An arginine, perched in a loop just after a pair of prolines, marks the site on our target, a Zn-ribbon domain-containing OB-fold protein. Around it lie aromatic-rich helices and a set of strands. The binder is an 89-residue helical minibinder. Every structure and binding effect here is a computed prediction, not a measurement.

Target: MSVKIKERESEVFKIINTTNHNINHYKNYNQKKFKIMTEKIVVANKGLVRAEFAFWVGRYMDKFFDAFENKKILGNKCPKCGDVFVPPRKICGKCNIMIPFDQNWVDLPDTGTLKNYTITYYKINDRASRKVKKPQIIGMVQIDGSNTAIIYRLLDIEPEEVKIEMKVKVVWEDKTKGDPSDIKGFVKI

Starting binder: MEFRDSPEGREYLRGAREAARELGLSEEEFERMVEAAASPDPERESNRFLLELAARRAAIDDESSMKVFLLNFLVNNLAAEISSWRSRH

The predicted pose of the binder on its target:
């Protein structure tokens, strides 16, 4: 297992050059240099978290995010129990089997159900320059046809209107690039 | 024997801790994530952990929802690895 973890980390690891503002850095990297520098991941401000996560979880997540370029939500299905995972998983914990990468992908709709949420606030204090921000509503959304949930902001809704089990729909950025920020959040429908 | 005490578990958790640190988790938060992932109901406990963490991050930084999204991936994969390991040991 530890050898497999290191190999997976090495296989999916991408170096993001912080002196280059190109958000899609994977296409511009020298493959040999990339492997040598995997432990020194240097990322653009918005890409750091994705690059580090990708080296840990591997190509399943790359495929999931790549589908965002076409505004598609993918899940993967356990061939034994039929559970559909969003985000995708390498291993079905219930069945203790690896879900093969080359099959079992499911195109899912852009609608879902709010399973849980929380609301956050903060305000300006006298000694800080930070402005009072609008409350944010963070939702746990189960995409229709899936058995798990993802976390995104809810949009265009007041806290008093939010209800568990309400139906929601994804809101994509106009121009998607294949990463988590392609989804602005979810709106009530 | 627990997952974290096995050679496989120690190596896996080393990588997960590094990823969690880069995503801004304190050591205490990382330990709570592992506890959730290792719990008798990891789906429920991981969801609870993530939602509470998301609230704190959203209040601090508008880009924090992206980091919480990636933490969702991290904890789900950790829970699956623990469950798989347990089924073999």
């Amino acid at each position: 297992m530890s050898v497999k973890i290191k190999e997976r980390e090495s296989e999916v690891f991408k170096i993001i050059n912080t002196t280059n503002h190109n958000i899609n850095h994977y296409k511009n990297y020298n493959q040999k240099k990339f492997k040598i520098m995997t432990e020194k991941i240097v990322v653009a401000n918005k890409g750091l978290v994705r690059a580090e996560f990708a080296f840990w979880v591997g190509r399943y997540m790359d495929k999931f995010f790549d589908a965002f370029e076409n505004k598609k939500i993918l899940g993967n299905k356990c061939p034994k129990c039929g559970d559909v995972f969003v985000p995708p998983r390498k291993i079905c914990g219930k069945c203790n089997i690896m879900i093969p990468f080359d099959q079992n992908w499911v195109d899912l709709p852009d609608t879902g159900t709010l399973k849980n949420y929380t609301i956050t606030y903060y305000k300006i204090n006298d000694r800080a320059s930070r402005k009072v921000k609008k409350p944010q509503i963070i939702g746990m959304v189960q995409i229709d046809g899936s058995n798990t949930a993802i976390i995104y902001r809810l949009l265009d809704i007041e806290p008093e209107e939010v209800k568990i089990e309400m139906k929601v729909k994804v809101v994509w950025e106009d121009k998607t690039k294949g990463d988590p920020s392609d989804i602005k959040g979810f709106v009530k429908i | 024997m627990e997952f974290r005490d096995s050679p496989e578990g120690r190596e896996y958790l080393r990588g997960a801790r590094e990823a969690a640190r880069e995503l801004g988790l304190s050591e205490e938060e990382f330990e709570r994530m592992v506890e959730a992932a290792a719990s008798p109901d990891p789906e429920r406990e991981s969801n609870r952990f993530l939602l509470e963490l998301a609230a704190r991050r959203a209040a601090i930084d508008d880009e924090s929802s992206m980091k919480v999204f990636l933490l969702n991936f991290l904890v789900n994969n950790l829970a699956a690895e623990i469950s798989s390991w347990r089924s073999r040991h």

Mutations are always in the binder. Each mutant is built on and compared with the reference, the best design so far.

## Mutant 1

How do Y12F and R88G affect affinity?

Result: No discernible effect is predicted. Without its hydroxyl, residue 12 in helix 1 moves from target W56 to V49 as the binder shifts. R88 only grazed target N96, so it may have little to lose. The start remains the reference.

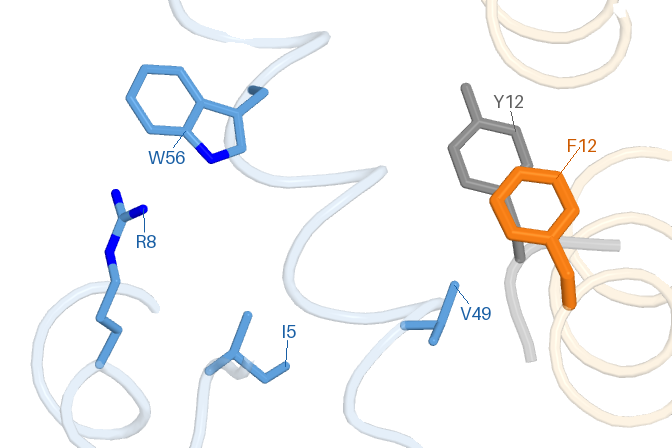
Y12F with target V49 and W56; the old side chain is gray, the new one orange and the target's residues blue. These views use one predicted model apiece and draw its polar contacts as dashes; the discussion ignores those that don't recur across predictions.

## Mutant 2

Do G15T and A59L strengthen binding?

Result: No, predicted binding stays about the same. Loop residue 59 trades target Y122 for a backbone hydrogen bond to Q136 and packing against I138, plausibly an even exchange. The new threonine hardly reaches the target.

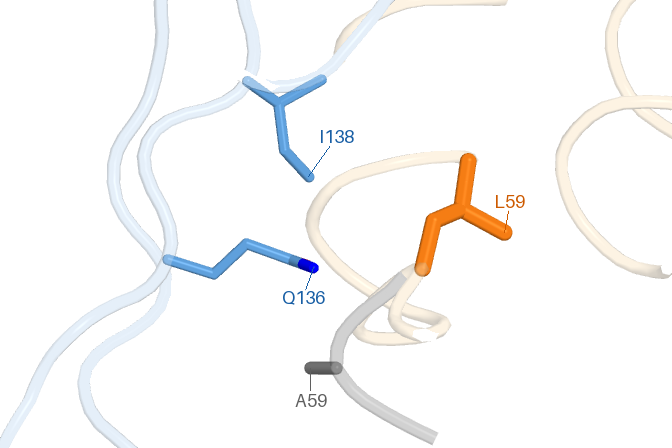
A59L with target Q136 and I138, the old binder overlaid on the new pose.

## Mutant 3

Should A59S and N72Y raise or lower binding?

Result: Lower it, the prediction says. In helix 4, Y72 keeps the hydrogen bond to target A149's backbone and adds contact with P87. Binder S59 still touches target Y122 but loses its backbone hydrogen bond there. Either mutation could be responsible, and neither is kept.

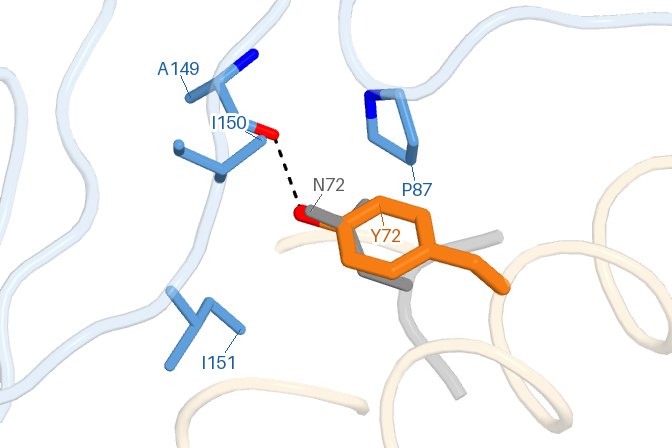
N72Y with target P87, A149, I150 and I151.

## Mutant 4

What do A59L and L74F do to affinity?

Result: Computed affinity is essentially unchanged. Residue 59 lets go of target Y122, while the larger ring at 74 leaves target F53 and W56 for F55. The contacts don't explain why the losses are tolerated.

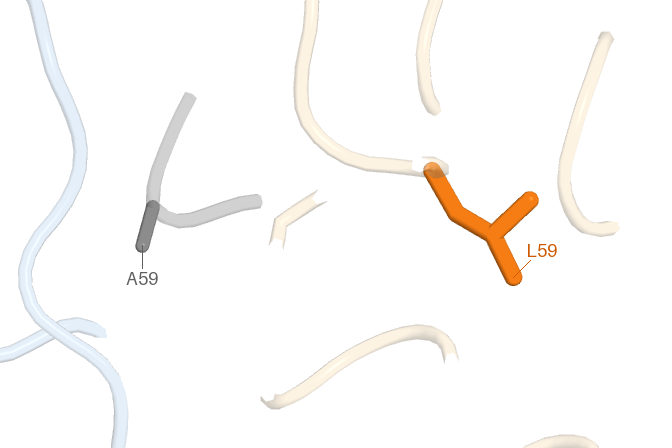
A59L, the old binder overlaid on the new pose, with no target residue near enough to draw.

## Mutant 5

Do E8D and V68A tighten binding?

Result: No, modelled binding holds about level. Neither acid at position 8 has a lasting partner. Trimming valine 68 to alanine gives up contact with target I151, while binder F69 picks up target P87, perhaps compensating.

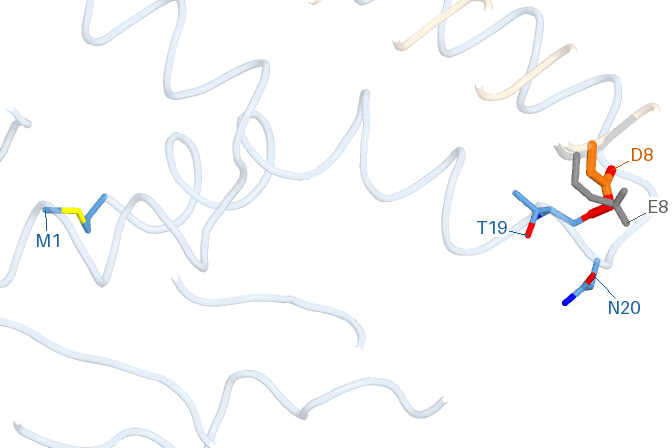
E8D with target M1, T19 and N20.

## Mutant 6

Would L51I and S65M be expected to raise or lower binding?

Result: Raise it, by a large predicted margin. Serine 65, early in helix 4, only brushed target R153; methionine lies against I151, Y152 and R153. A long, flexible, nonpolar side chain plausibly suits this strand. In helix 3, residue 51 exchanges target N116 and I138 for G139 and M140. Binder N72 also gains a hydrogen bond to target I151's backbone. The credit can't be divided, and both mutations enter the new reference.

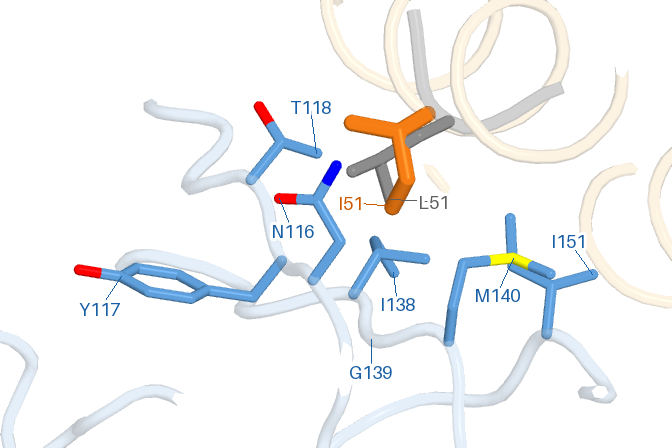
L51I with target N116, Y117, T118, I138, G139 and M140.

## Mutant 7

How does affinity respond to E43Q and M65Q?

Result: Predicted affinity decreases. Neutralizing E43 in helix 3 turns its salt bridge with target R89 into a hydrogen bond. Polar Q65 holds target Y152 but loses I151 and R153. Either loss could matter, and the reference stands.

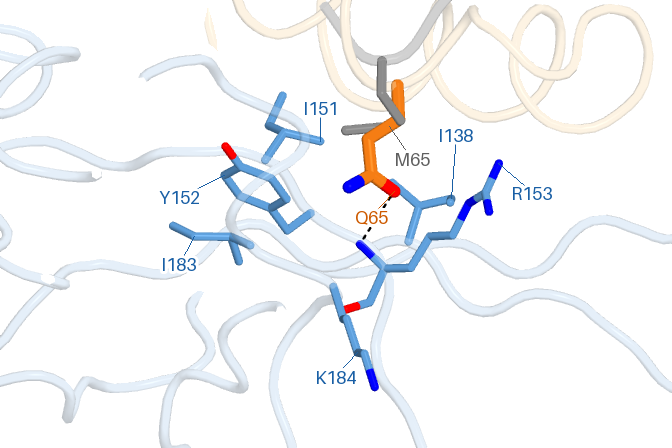
M65Q with target I138, I151, Y152 and R153.

## Mutant 8

Do E11Q and A55I strengthen binding?

Result: No, predicted binding gets far weaker. Residue 11 leaves target V49. In helix 3, the branched I55 reaches target T120 as well as T118, but the binder shifts and its N72 loses hold of target I151. That rearrangement may contribute, though the contacts don't clearly explain so large a drop.

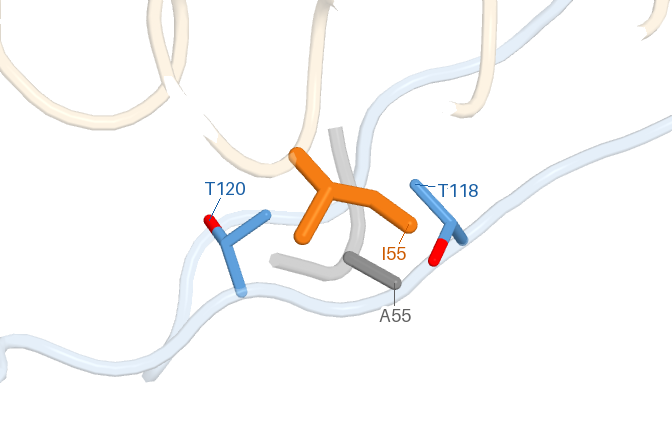
A55I with target T118 and T120.

## Mutant 9

Should N47F and F73V raise or lower binding?

Result: Lower it, by the computation. Residue 47 stays on target M140, while the smaller V73 in helix 4 keeps target M61 and P87 and swaps P88 for F53. Binder E43 loses its salt bridge to target R89, so the cost may be indirect.

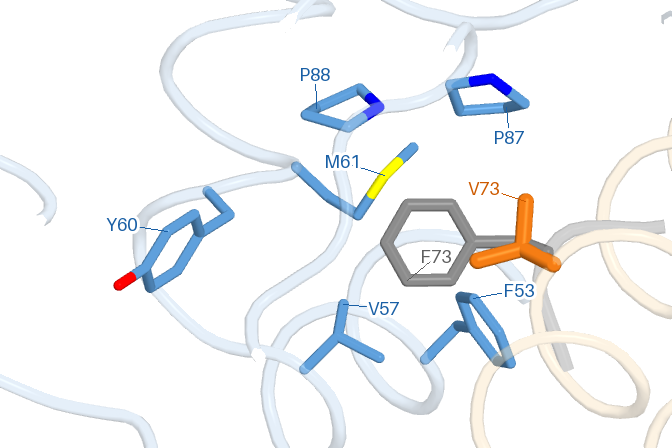
F73V with target F53, M61, P87 and P88.

## Mutant 10

What is the effect of A59L and E81D on affinity?

Result: None is discernible in the prediction. Leucine 59 rests on target Y122 as alanine did. The shorter acid at 81 loses a salt bridge to target K90 and most of its contact with I91, suggesting these are dispensable.

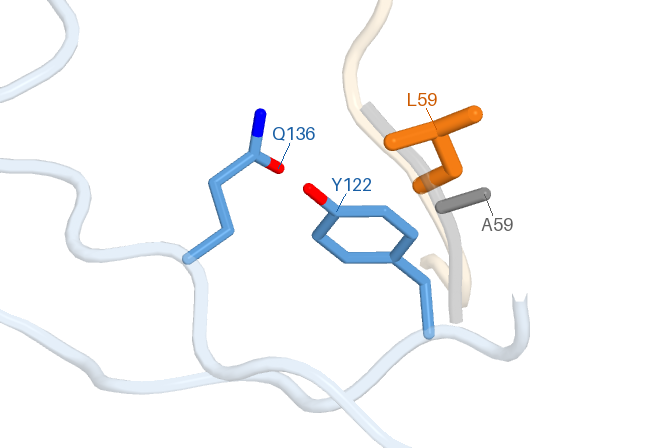
A59L with target Y122 and Q136.

## Mutant 11

Do I51L and V68L tighten binding?

Result: Yes, modelled binding strengthens. Leucine 51 regains target N116 and I138 while keeping Y117, T118, G139 and M140. Leucine 68 meets target I151 as valine did, with an extra carbon. Together they may cover the strands more snugly. This mutant becomes the reference.

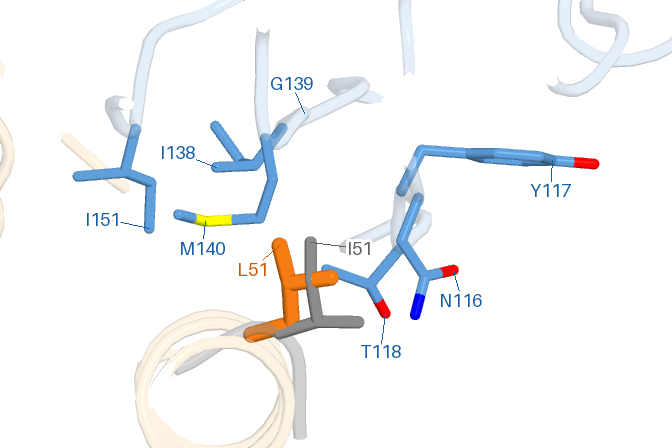
I51L with target N116, Y117, T118, I138, G139 and M140.

## Mutant 12

Would E43Y and F73M be expected to raise or lower binding?

Result: Neither; predicted binding is about unchanged. Tyrosine 43 replaces the salt bridge to target R89 with a hydrogen bond to Q142 and packing against T148 and A149. That may offset losses at binder position 73, which keeps target M61 but leaves F64, F65, P87 and P88.

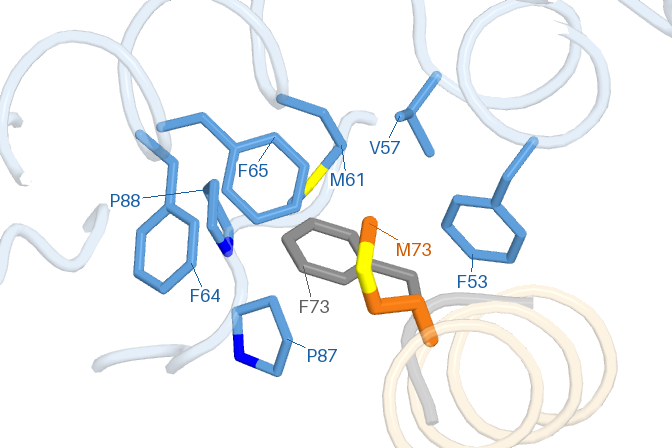
F73M with target M61, F64, F65, P87 and P88.

## Mutant 13

How do A58G and L74M affect affinity?

Result: Computed affinity shows no clear change. Loop residue 58 bonds to target T120 through its backbone, which glycine can also do. Methionine 74 preserves the nonpolar contact with target F53 and adds W56, without evident benefit.

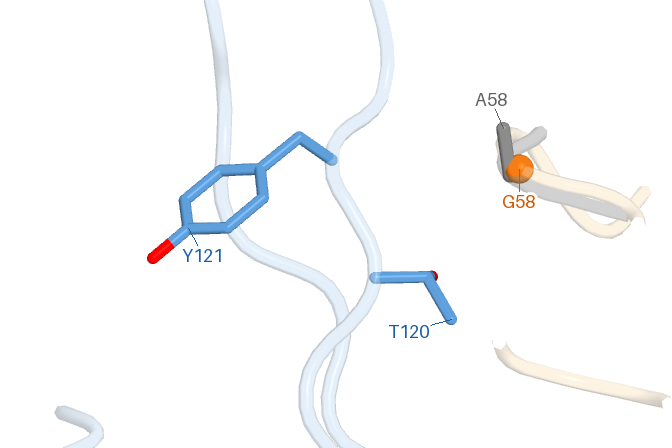
A58G with target T120 and Y121.

## Mutant 14

Do A55Y and A58H strengthen binding?

Result: No, predicted binding stays much the same. Histidine 58 maintains a hydrogen bond to target T120, and tyrosine 55 merely skims that strand. Since a large ring is tolerated here, size alone seems unlikely to explain mutant 8.

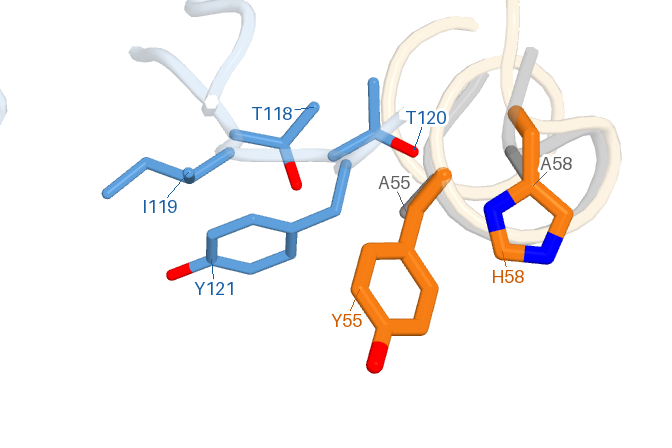
A58H and A55Y with target T118, I119, T120 and Y121.

## Mutant 15

Should E18D and S84L raise or lower binding?

Result: Neither; binding is expected to stay similar. Residue 18 remains off the interface. Late in helix 4, leucine 84 lacks serine's hydroxyl but bonds to target N96 through its backbone and leans on I91, apparently a fair trade.

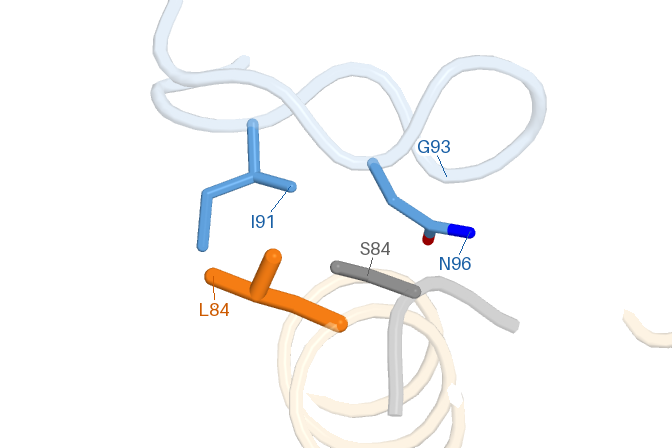
S84L with target I91, G93 and N96.

## Mutant 16

What do M65E and F73I do to affinity?

Result: Predicted affinity falls. Glutamate 65 forms a salt bridge with target R153 but abandons I138, I151 and Y152, and binder I60 and D61 lose their backbone bonds to that arginine. Isoleucine 73 retains only target M61 and P87. Charge pairing may be a poor substitute for packing, though the mutations aren't tested separately.

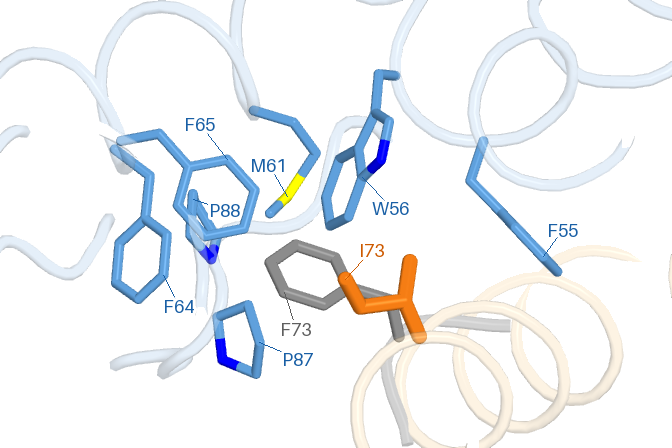
F73I with target M61, F64, F65, P87 and P88.

## Mutant 17

Do I60D and L74I tighten binding?

Result: No, modelled binding is about the same. Loop residue 60, now acidic, leaves target Q136, I138 and R153 for Y122, and isoleucine 74 loses target F53. The contacts don't reveal why this costs so little.

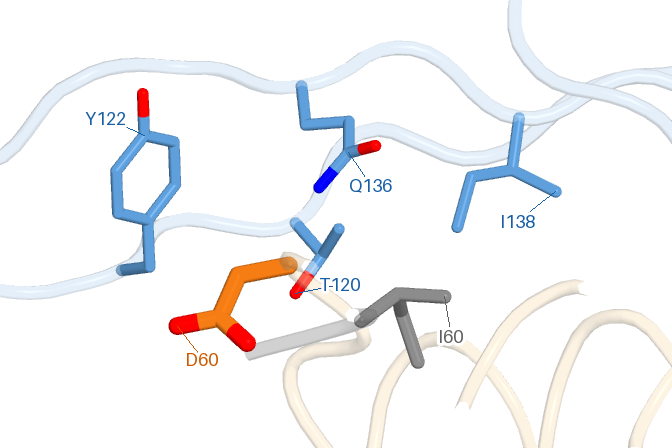
I60D with target T120, Y122, Q136 and I138.

## Mutant 18

Would M65I and F73A be expected to raise or lower binding?

Result: Neither; the prediction stays about level. Isoleucine keeps position 65 nonpolar and against target Y152 and R153. Alanine 73 touches only target P87, so losing the ring is probably not enough to explain mutants 9 and 16.

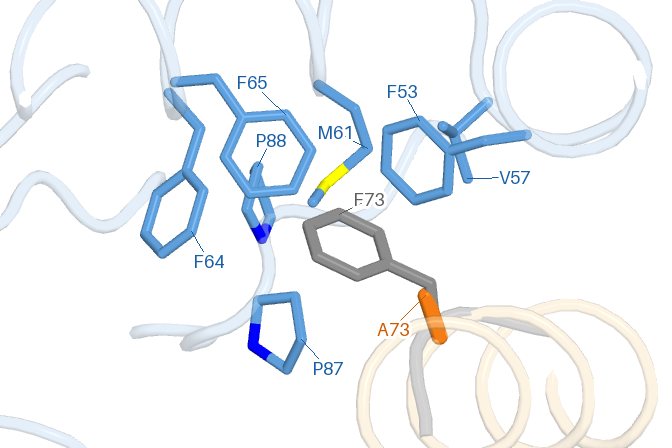
F73A with target M61, F64, F65, P87 and P88.

## What this target wants

The best design is mutant 11, predicted to bind far better than the start. With leucine back at 51, it differs only by S65M and V68L.

Final binder: MEFRDSPEGREYLRGAREAARELGLSEEEFERMVEAAASPDPERESNRFLLELAARRAAIDDESMMKLFLLNFLVNNLAAEISSWRSRH

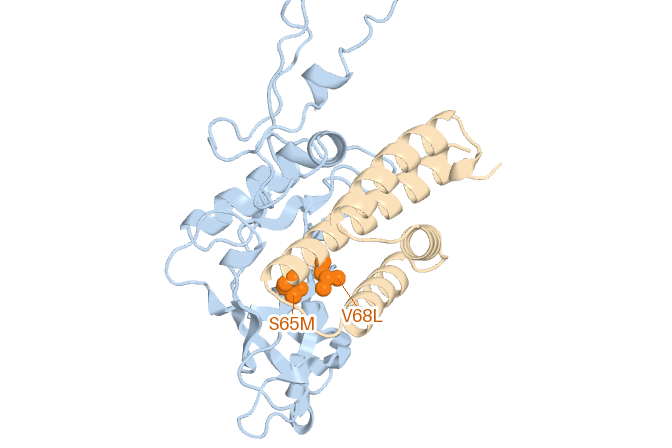
The final complex, target pale blue and binder pale orange, with the S65M and V68L side chains as orange spheres.

The predictions favor nonpolar coverage of the target's strands: leucine at binder position 51 against target N116 to T118 and I138 to M140, methionine at 65 along target I151 to R153, and leucine at 68 on target I151. Isoleucine also appears acceptable at 65. Because mutations come in pairs, these individual preferences are inferences.

Binder F69 and L70 meet the target's aromatic helices, though neither is varied, while positions 73 and 74 tolerate several nonpolar side chains. Among polar contacts, the favored design has binder N72 bonding to the target's backbone and binder E43 pairing with target R89, with tyrosine a possible alternative at 43.

The predictions argue against glutamine or glutamate at 65, and for caution with the pairs A59S/N72Y, N47F/F73V and especially E11Q/A55I. Changes to helix 1, the loop at 58 to 60 and the far end of helix 4 bring no predicted gain.